# Side-chain swaps in a minibinder against Sphingomonas TorD

The target is the cytoplasmic chaperone TorD from Sphingomonas, or possibly one domain of it: MEQLSPTDALREAISRVGSQSAMGRLVGVTQAAVWGWLKLNKPLPAEHVLLVERETGIPKEVLRPDIYPDDSATPRASLEPAR

The starting design is a 94-residue minibinder: SPSIEEGLAEFDKKMYKATRREYKALAAAGVSREDMYANAADYALEDLPGLVAAVGDKELLGEIFVDLYLAAPEDMTADEFLAKVKEKILEALQ

Folding the sequences together gives this model.
């Protein structure tokens, strides 16, 4: 199953928190800033990732894979998928 | 329904300067006024339900807030800003 893009993960985080305004209150920014991230196709800023993971359950590796890579997604012992 | 003044009391003055800065940054990044108006009407005004109820027109309010944020000089205080918002609401409703 394909993982969410960072922007889709941000949209899901906002949905779980309740609203763009609620996300702004959670991470200490304005509603306009949260809207701007979505409008400009930006990921969640790095400084908010751990708090948002804690509050929403969305993994930091999904919110910012460029900062928190998920090594478990790299195939190793199962190079040949089951038939 | 609440008065306009009661609705304006819901405004978060502590976030005024940051919100003003963000709208100006969005404009500088090429976001259209129409998109900023829609954001205000659809999302920002969720925090001002009394004001929306008092005025009865969230599209009008979105335009007033965005235009005033974009026009606000750097030294305008939150109280001065809200006085201008009230003035524009009253002008529009006459």
């Amino acid at each position: 199953m394909e993982q969410l893009s960072p922007t889709d993960a941000l949209r899901e985080a906002i949905s779980r928190v309740g609203s763009q305004s609620a996300m702004g209150r959670l991470v200490g920014v304005t509603q306009a800033a949260v809207w701007g991230w979505l409008k400009l196709n930006k990921p969640l800023p790095a400084e908010h990732v751990l708090l948002v993971e804690r509050e929403t359950g969305i993994p930091k590796e999904v919110l910012r894979p460029d900062i928190y890579p998920d090594d478990s997604a790299t195939p190793r012992a199962s190079l040949e998928p089951a038939r | 329904s609440p008065s306009i003044e009661e609705g304006l009391a819901e405004f978060d003055k502590k976030m005024y300067k940051a919100t003003r800065r963000e709208y100006k940054a969005l404009a500088a990044a090429g976001v259209s006024r129409e998109d900023m108006y829609a954001n205000a009407a659809d999302y920002a005004l969720e925090d001002l339900p009394g004001l929306v109820a008092a005025v009865g027109d969230k599209e009008l309010l979105g335009e007033i807030f965005v235009d005033l944020y974009l026009a606000a000089p750097e030294d305008m205080t939150a109280d001065e800003f809200l006085a201008k918002v009230k003035e524009k609401i009253l002008e529009a409703l006459q």

The site is largely helical and centres on target Trp35. Around it lie Thr30, Gln31, Ala32, Lys39 and Leu40, with a polar patch formed by Ser19, Gln20, Ser21 and Arg25. The binder presents its second and third helices and the loop between them.

All structures and binding effects described here are predicted by computation, and none has been measured. Each round starts from the incumbent, the best design so far, and is judged against it.

## Round 1: aspartate 35 to arginine

Swapping binder aspartate 35 to arginine makes a far poorer predicted binder. Asp35, in the third helix, lies against target Trp35 and forms a salt bridge with target Lys39. Arginine still touches both, but puts a positive charge beside the lysine, and binder Tyr43 loses contact with Trp35. Turning attraction into repulsion is the likely cost.

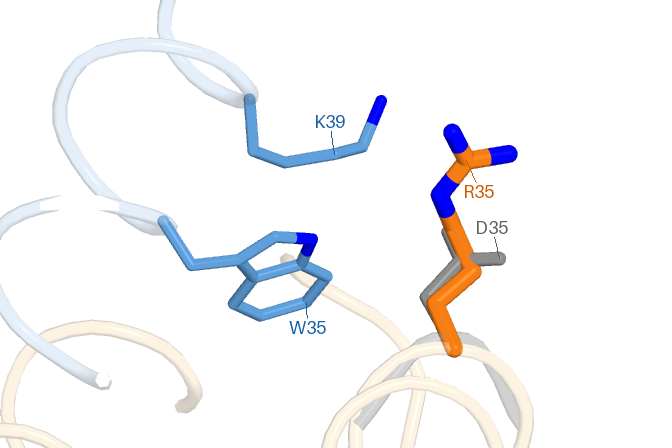
Binder Asp35 to arginine beside target Trp35 and Lys39, with the old side chain gray, the new one orange and target residues blue. These views use one predicted model apiece and draw its polar contacts as dashes; a bond that most other predictions lack is treated as absent in the text.

## Round 2: glutamate 22 to aspartate

With binder glutamate 22 changed to aspartate, the modelled interface improves, and this design becomes the incumbent. Glu22, in the second helix, rests against target Ala32 and Ala33. Aspartate trades those contacts for a hydrogen bond to target Thr30. The charge is unchanged, so the shorter reach probably positions the carboxylate better.

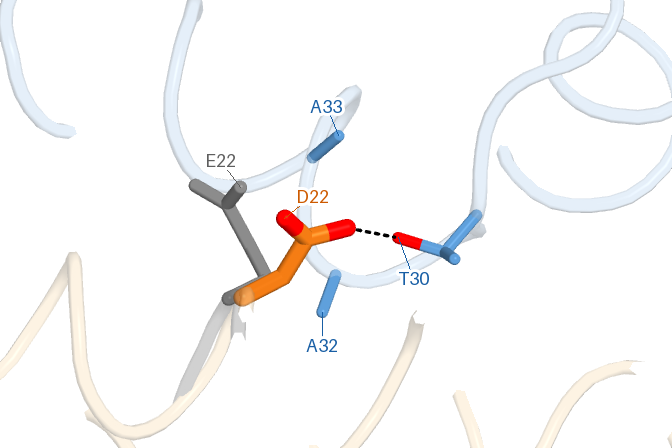
Binder Glu22 to aspartate, with target Thr30, Ala32 and Ala33.

## Round 3: tyrosine 43 to leucine

Changing binder tyrosine 43 to leucine leaves predicted binding about level, so the incumbent stays. From the third helix, the tyrosine touches target Gln20 and Trp35, whereas leucine meets Gln31. Binder Glu46 gains a hydrogen bond to target Ser19 while binder Asp47 loses its salt bridge to target Arg25, and these shifts may cancel.

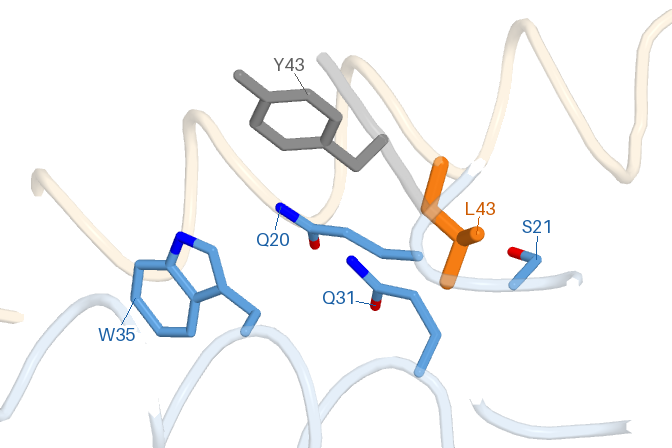
Binder Tyr43 to leucine, with target Gln20, Ser21, Gln31 and Trp35.

## Round 4: alanine 29 to serine, asparagine 39 to arginine

When binder alanine 29 goes to serine and asparagine 39 to arginine, the modelled interface deteriorates sharply. Serine gives up the alanine's faint touch on target Leu40. In the third helix, Asn39 hydrogen-bonds to target Gln31 and leans on Trp35; arginine does the same and also bonds to Gln20. Added contacts evidently do not guarantee a better prediction, and this round cannot separate the two swaps.

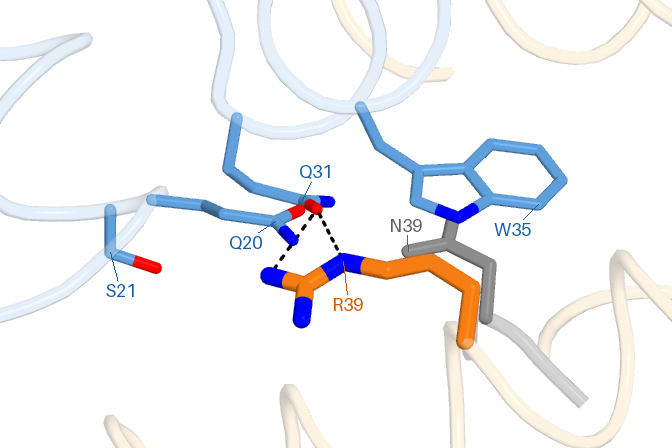
Binder Asn39 to arginine, with target Gln20, Ser21, Gln31 and Trp35.

## Round 5: asparagine 39 to aspartate, aspartate 47 to leucine

The binder with asparagine 39 changed to aspartate and aspartate 47 to leucine is predicted to bind much worse. Asp39 keeps the contacts with target Gln31 and Trp35, but brings a charge next to the indole ring. Further along the helix, Leu47 forfeits the hydrogen bond to target Ser21 and the salt bridge to Arg25. Either the new charge or a greasy residue facing the polar patch could be responsible.

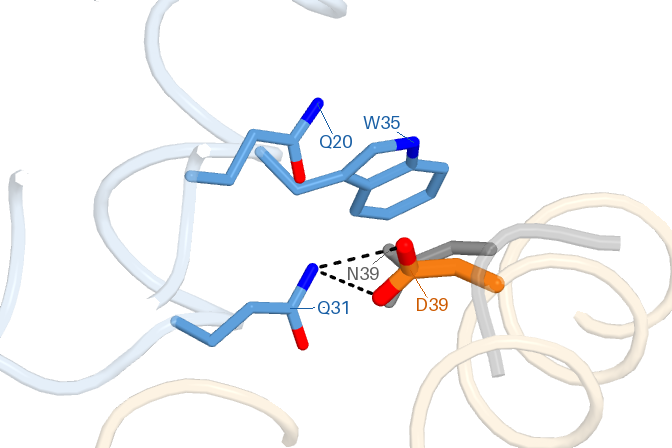
Binder Asn39 to aspartate, with target Gln20, Gln31 and Trp35.

## Round 6: alanine 18 to glycine, valine 31 to tyrosine

Taking binder alanine 18 to glycine and valine 31 to tyrosine gives a much poorer predicted binder. Val31, in the loop, nestles against target Trp35, Lys39 and Leu40, and the bulkier tyrosine loses the tryptophan. Position 18 only grazes target Thr30 either way, though glycine may loosen the second helix. Both swaps could contribute.

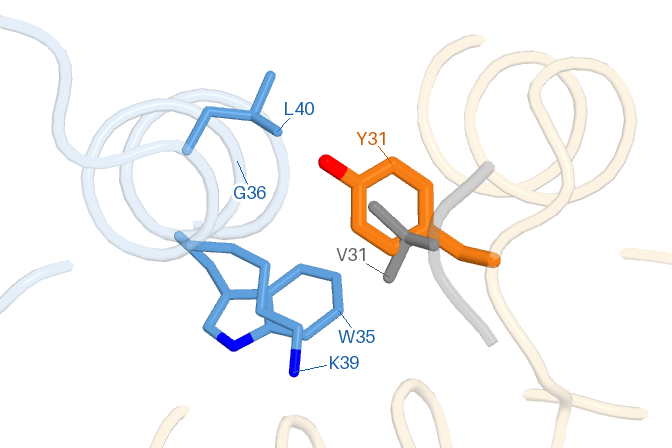
Binder Val31 to tyrosine, with target Trp35, Gly36, Lys39 and Leu40.

## Round 7: tyrosine 23 to phenylalanine

On swapping binder tyrosine 23 to phenylalanine, the modelled interface deteriorates. Either ring reaches from the second helix to target Ala32, but binder Met36 now loses touch with target Trp35. The missing hydroxyl has no evident bonding partner on the target, so the local contacts leave the result unexplained.

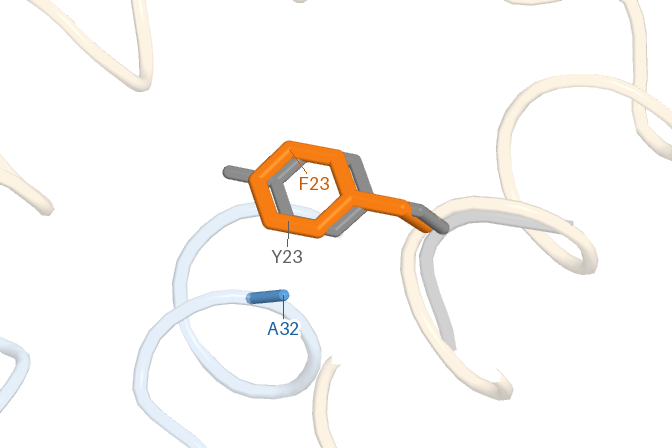
Binder Tyr23 to phenylalanine, with target Ala32.

## Round 8: tyrosine 23 to tryptophan

Changing binder tyrosine 23 to tryptophan makes little difference to predicted binding, and tyrosine stays. The ring again covers target Ala32, and binder Met36 again leaves target Trp35, so that loss alone is unlikely to explain the phenylalanine result. Perhaps this position prefers an aromatic with extra reach or a polar group, which tyrosine and tryptophan both offer.

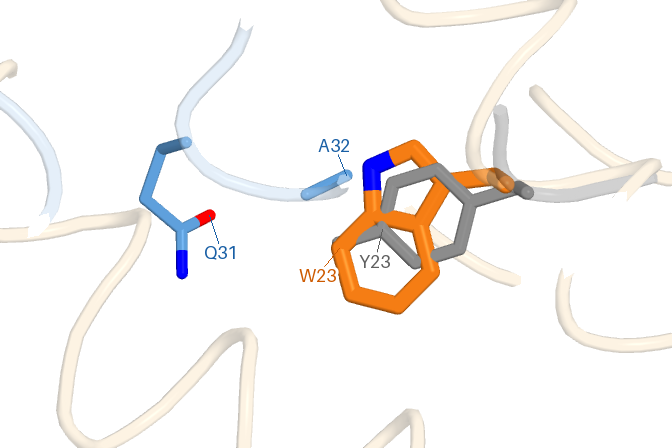
Binder Tyr23 to tryptophan, with target Gln31 and Ala32.

## Round 9: leucine 26 to isoleucine, alanine 44 to aspartate

With leucine 26 swapped to isoleucine and alanine 44 to aspartate, the binder is predicted to bind far worse. Ile26 keeps the leucine's contact with target Trp35 and adds Ala32 and Gly36, while position 44 still just brushes target Gln31. The contacts do not account for the drop. Both new residues are weaker helix formers than those they replace, which may matter.

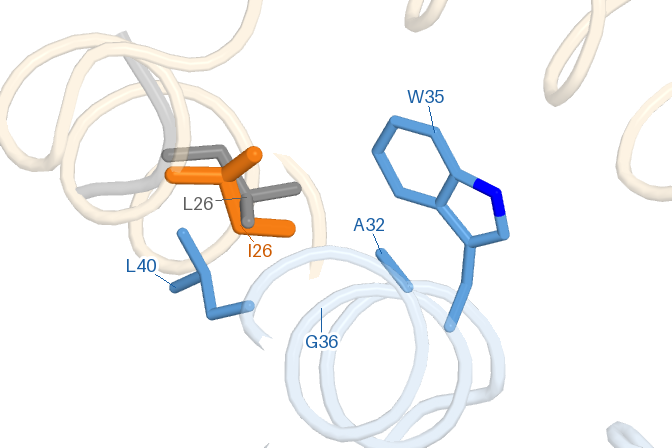
Binder Leu26 to isoleucine, with target Ala32, Trp35, Gly36 and Leu40.

## Round 10: alanine 28 to lysine, aspartate 47 to asparagine

Changing binder alanine 28 to lysine and aspartate 47 to asparagine yields a better predicted binder, and both swaps join Asp22 in the new incumbent. Position 28 has no lasting target contact before or after. Asn47 keeps the hydrogen bond to target Ser21 without the salt bridge to Arg25.

Elsewhere, binder Leu26 reaches target Ala32, binder Tyr43 moves from target Gln20 to Gln31, and binder Glu46 gains a hydrogen bond to target Ser19. This resettling may outweigh the lost charge pair, but neither swap can be credited alone.

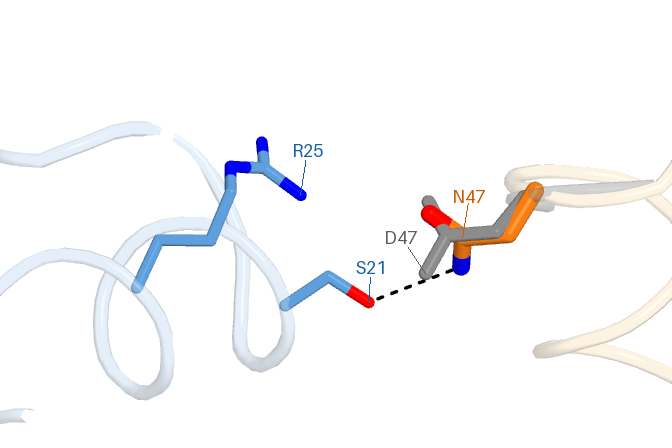
Binder Asp47 to asparagine, with target Ser21 and Arg25.

## Round 11: leucine 26 to valine, glutamate 46 to serine

Shortening binder leucine 26 to valine and glutamate 46 to serine causes the modelled interface to deteriorate. Valine holds target Trp35 but loses Ala32, and serine drops the glutamate's hydrogen bonds to target Ser19 and Ser21. Binder Asp22 picks up target Ala32 and Ala33, apparently too little to offset the lost reach.

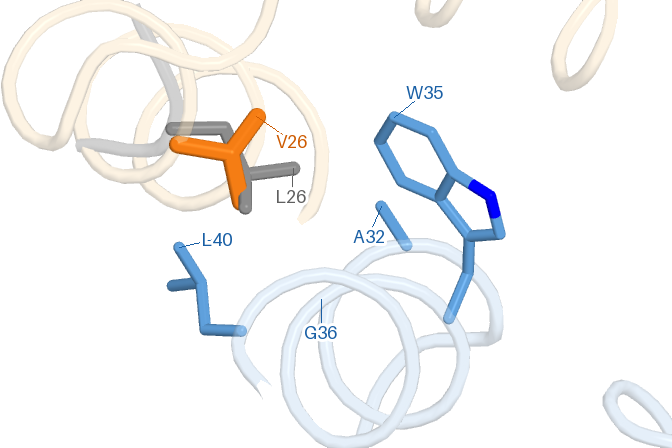
Binder Leu26 to valine, with target Ala32, Trp35, Gly36 and Leu40.

## Round 12: threonine 19 to serine, tyrosine 43 to glutamate

Swapping binder threonine 19 to serine and tyrosine 43 to glutamate produces a poorer predicted binder. Binder position 19 remains at the fringe, near target Thr30. Glu43 still touches target Gln31 and adds a hydrogen bond to Ser21, but binder Glu46 lets go of target Ser19 and Ser21. Carboxylates one helical turn apart may be competing for the same patch.

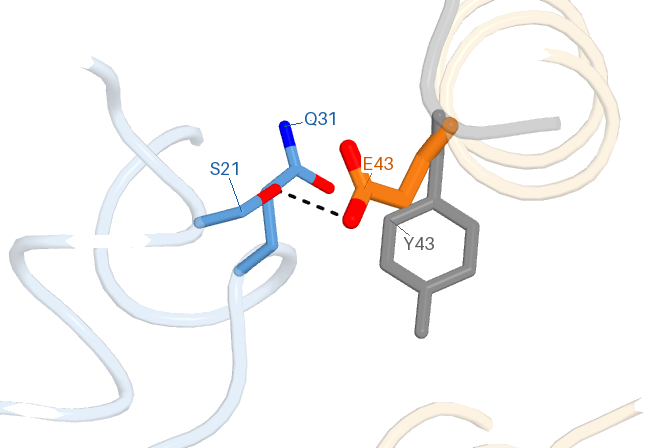
Binder Tyr43 to glutamate, with target Ser21 and Gln31.

## Round 13: alanine 18 to glutamine

Taking binder alanine 18 to glutamine leaves the modelled interface about as good as before, and the swap is not kept. Glutamine makes fuller contact with target Thr30, while binder Leu26 slips off target Ala32, plausibly an even trade.

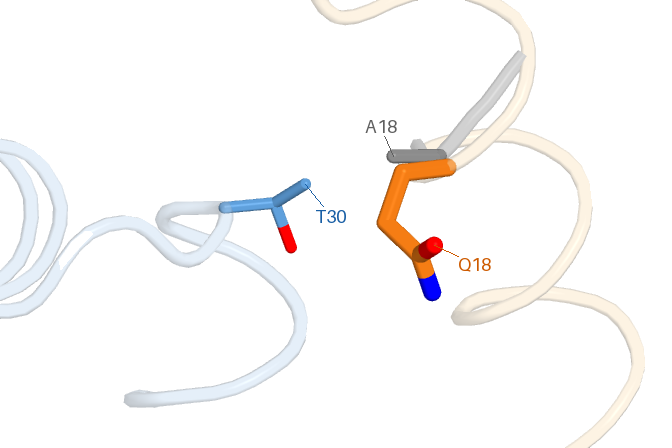
Binder Ala18 to glutamine, with target Thr30.

## Round 14: asparagine 39 to arginine

With asparagine 39 changed to arginine, this time alone, the binder is predicted to bind much worse. Arginine stays against target Trp35 but hydrogen-bonds to Gln20 instead of Gln31. Binder Leu26 loses target Ala32, and binder Glu46 loses target Ser19 and Ser21. This swap is thus enough for a large predicted loss, probably because the long, charged chain fits poorly where the compact amide sits.

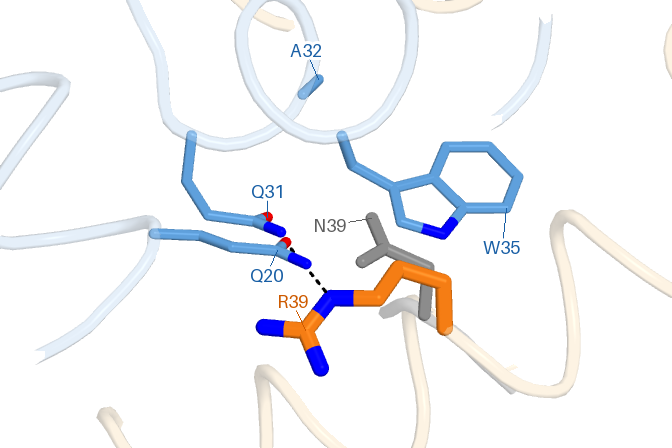
Binder Asn39 to arginine, with target Gln20, Gln31, Ala32 and Trp35.

## Round 15: methionine 36 to leucine, glutamate 46 to phenylalanine

When binder methionine 36 goes to leucine and glutamate 46 to phenylalanine, the modelled interface deteriorates. Leucine preserves the contact with target Trp35, whereas phenylalanine finds no stable partner and cannot hydrogen-bond to the target serines. As in round 11, suspicion falls on losing Glu46, though neither round isolates it.

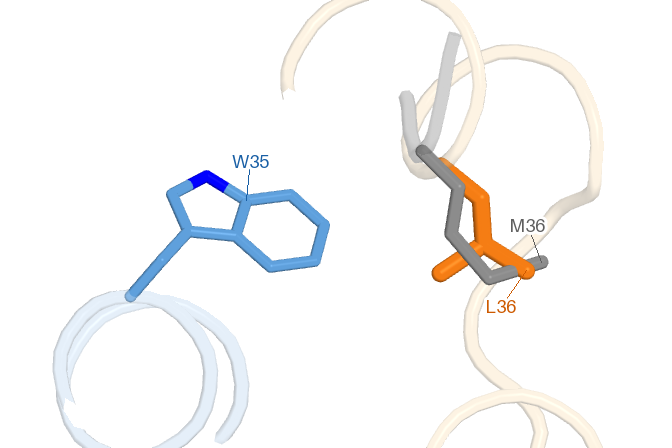
Binder Met36 to leucine, with target Trp35.

## Round 16: tyrosine 43 to leucine

Swapping tyrosine 43 to leucine in the present incumbent makes a far poorer predicted binder. Both side chains touch target Gln31, and binder Leu26 even gains target Gly36, so the contacts offer no explanation. The same swap is neutral in round 3, before Lys28 and Asn47 arrive, which suggests that its effect depends on the surrounding sequence.

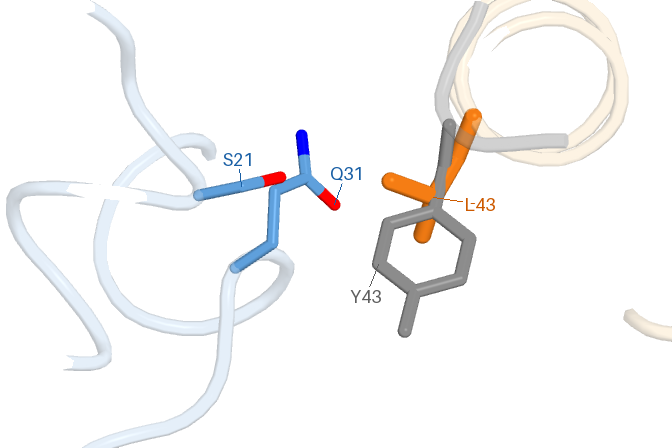
Binder Tyr43 to leucine, with target Ser21 and Gln31.

## The final design and what the target wants

The best design comes from round 10 and carries glutamate 22 to aspartate, alanine 28 to lysine and aspartate 47 to asparagine. Its interface is modelled with confidence, and it is predicted to bind far better than the start.

Its sequence is: SPSIEEGLAEFDKKMYKATRRDYKALAKAGVSREDMYANAADYALENLPGLVAAVGDKELLGEIFVDLYLAAPEDMTADEFLAKVKEKILEALQ

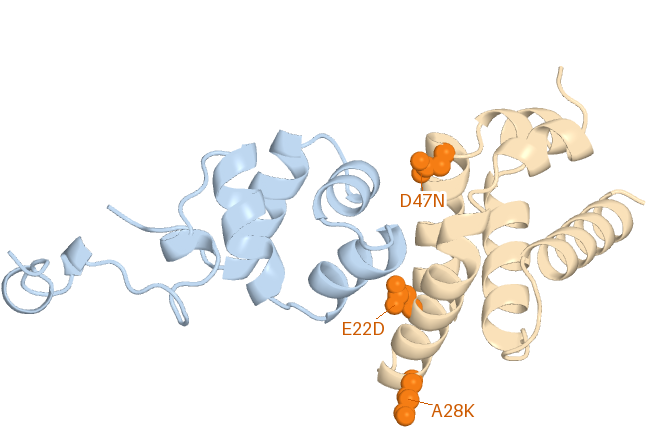
The final complex, with the target pale blue, the binder pale orange and side chains that differ from the start as orange spheres.

The predictions favor a binder that surrounds target Trp35 with aliphatic side chains, here Leu26, Val31 and Met36. Beside them, they favor an acid at binder position 35 to pair with target Lys39, and a compact neutral amide at 39 to bond with target Gln31. On the second helix, the short acid Asp22 suits target Thr30, and tyrosine or tryptophan at 23 suits target Ala32. On the third, the preferred arrangement sets Tyr43 against target Gln31 and offers Glu46 and Asn47 to the target serines; a salt bridge to target Arg25 appears dispensable.

The predictions argue against arginine at binder position 35 or 39, phenylalanine at 23 and, in the final sequence, leucine at 43. With less certainty, because the swaps come in pairs, they also disfavor beta-branched residues at 26, a bulky ring at 31, and replacements at 46 or 47 that give up the hydrogen bonds to the target serines.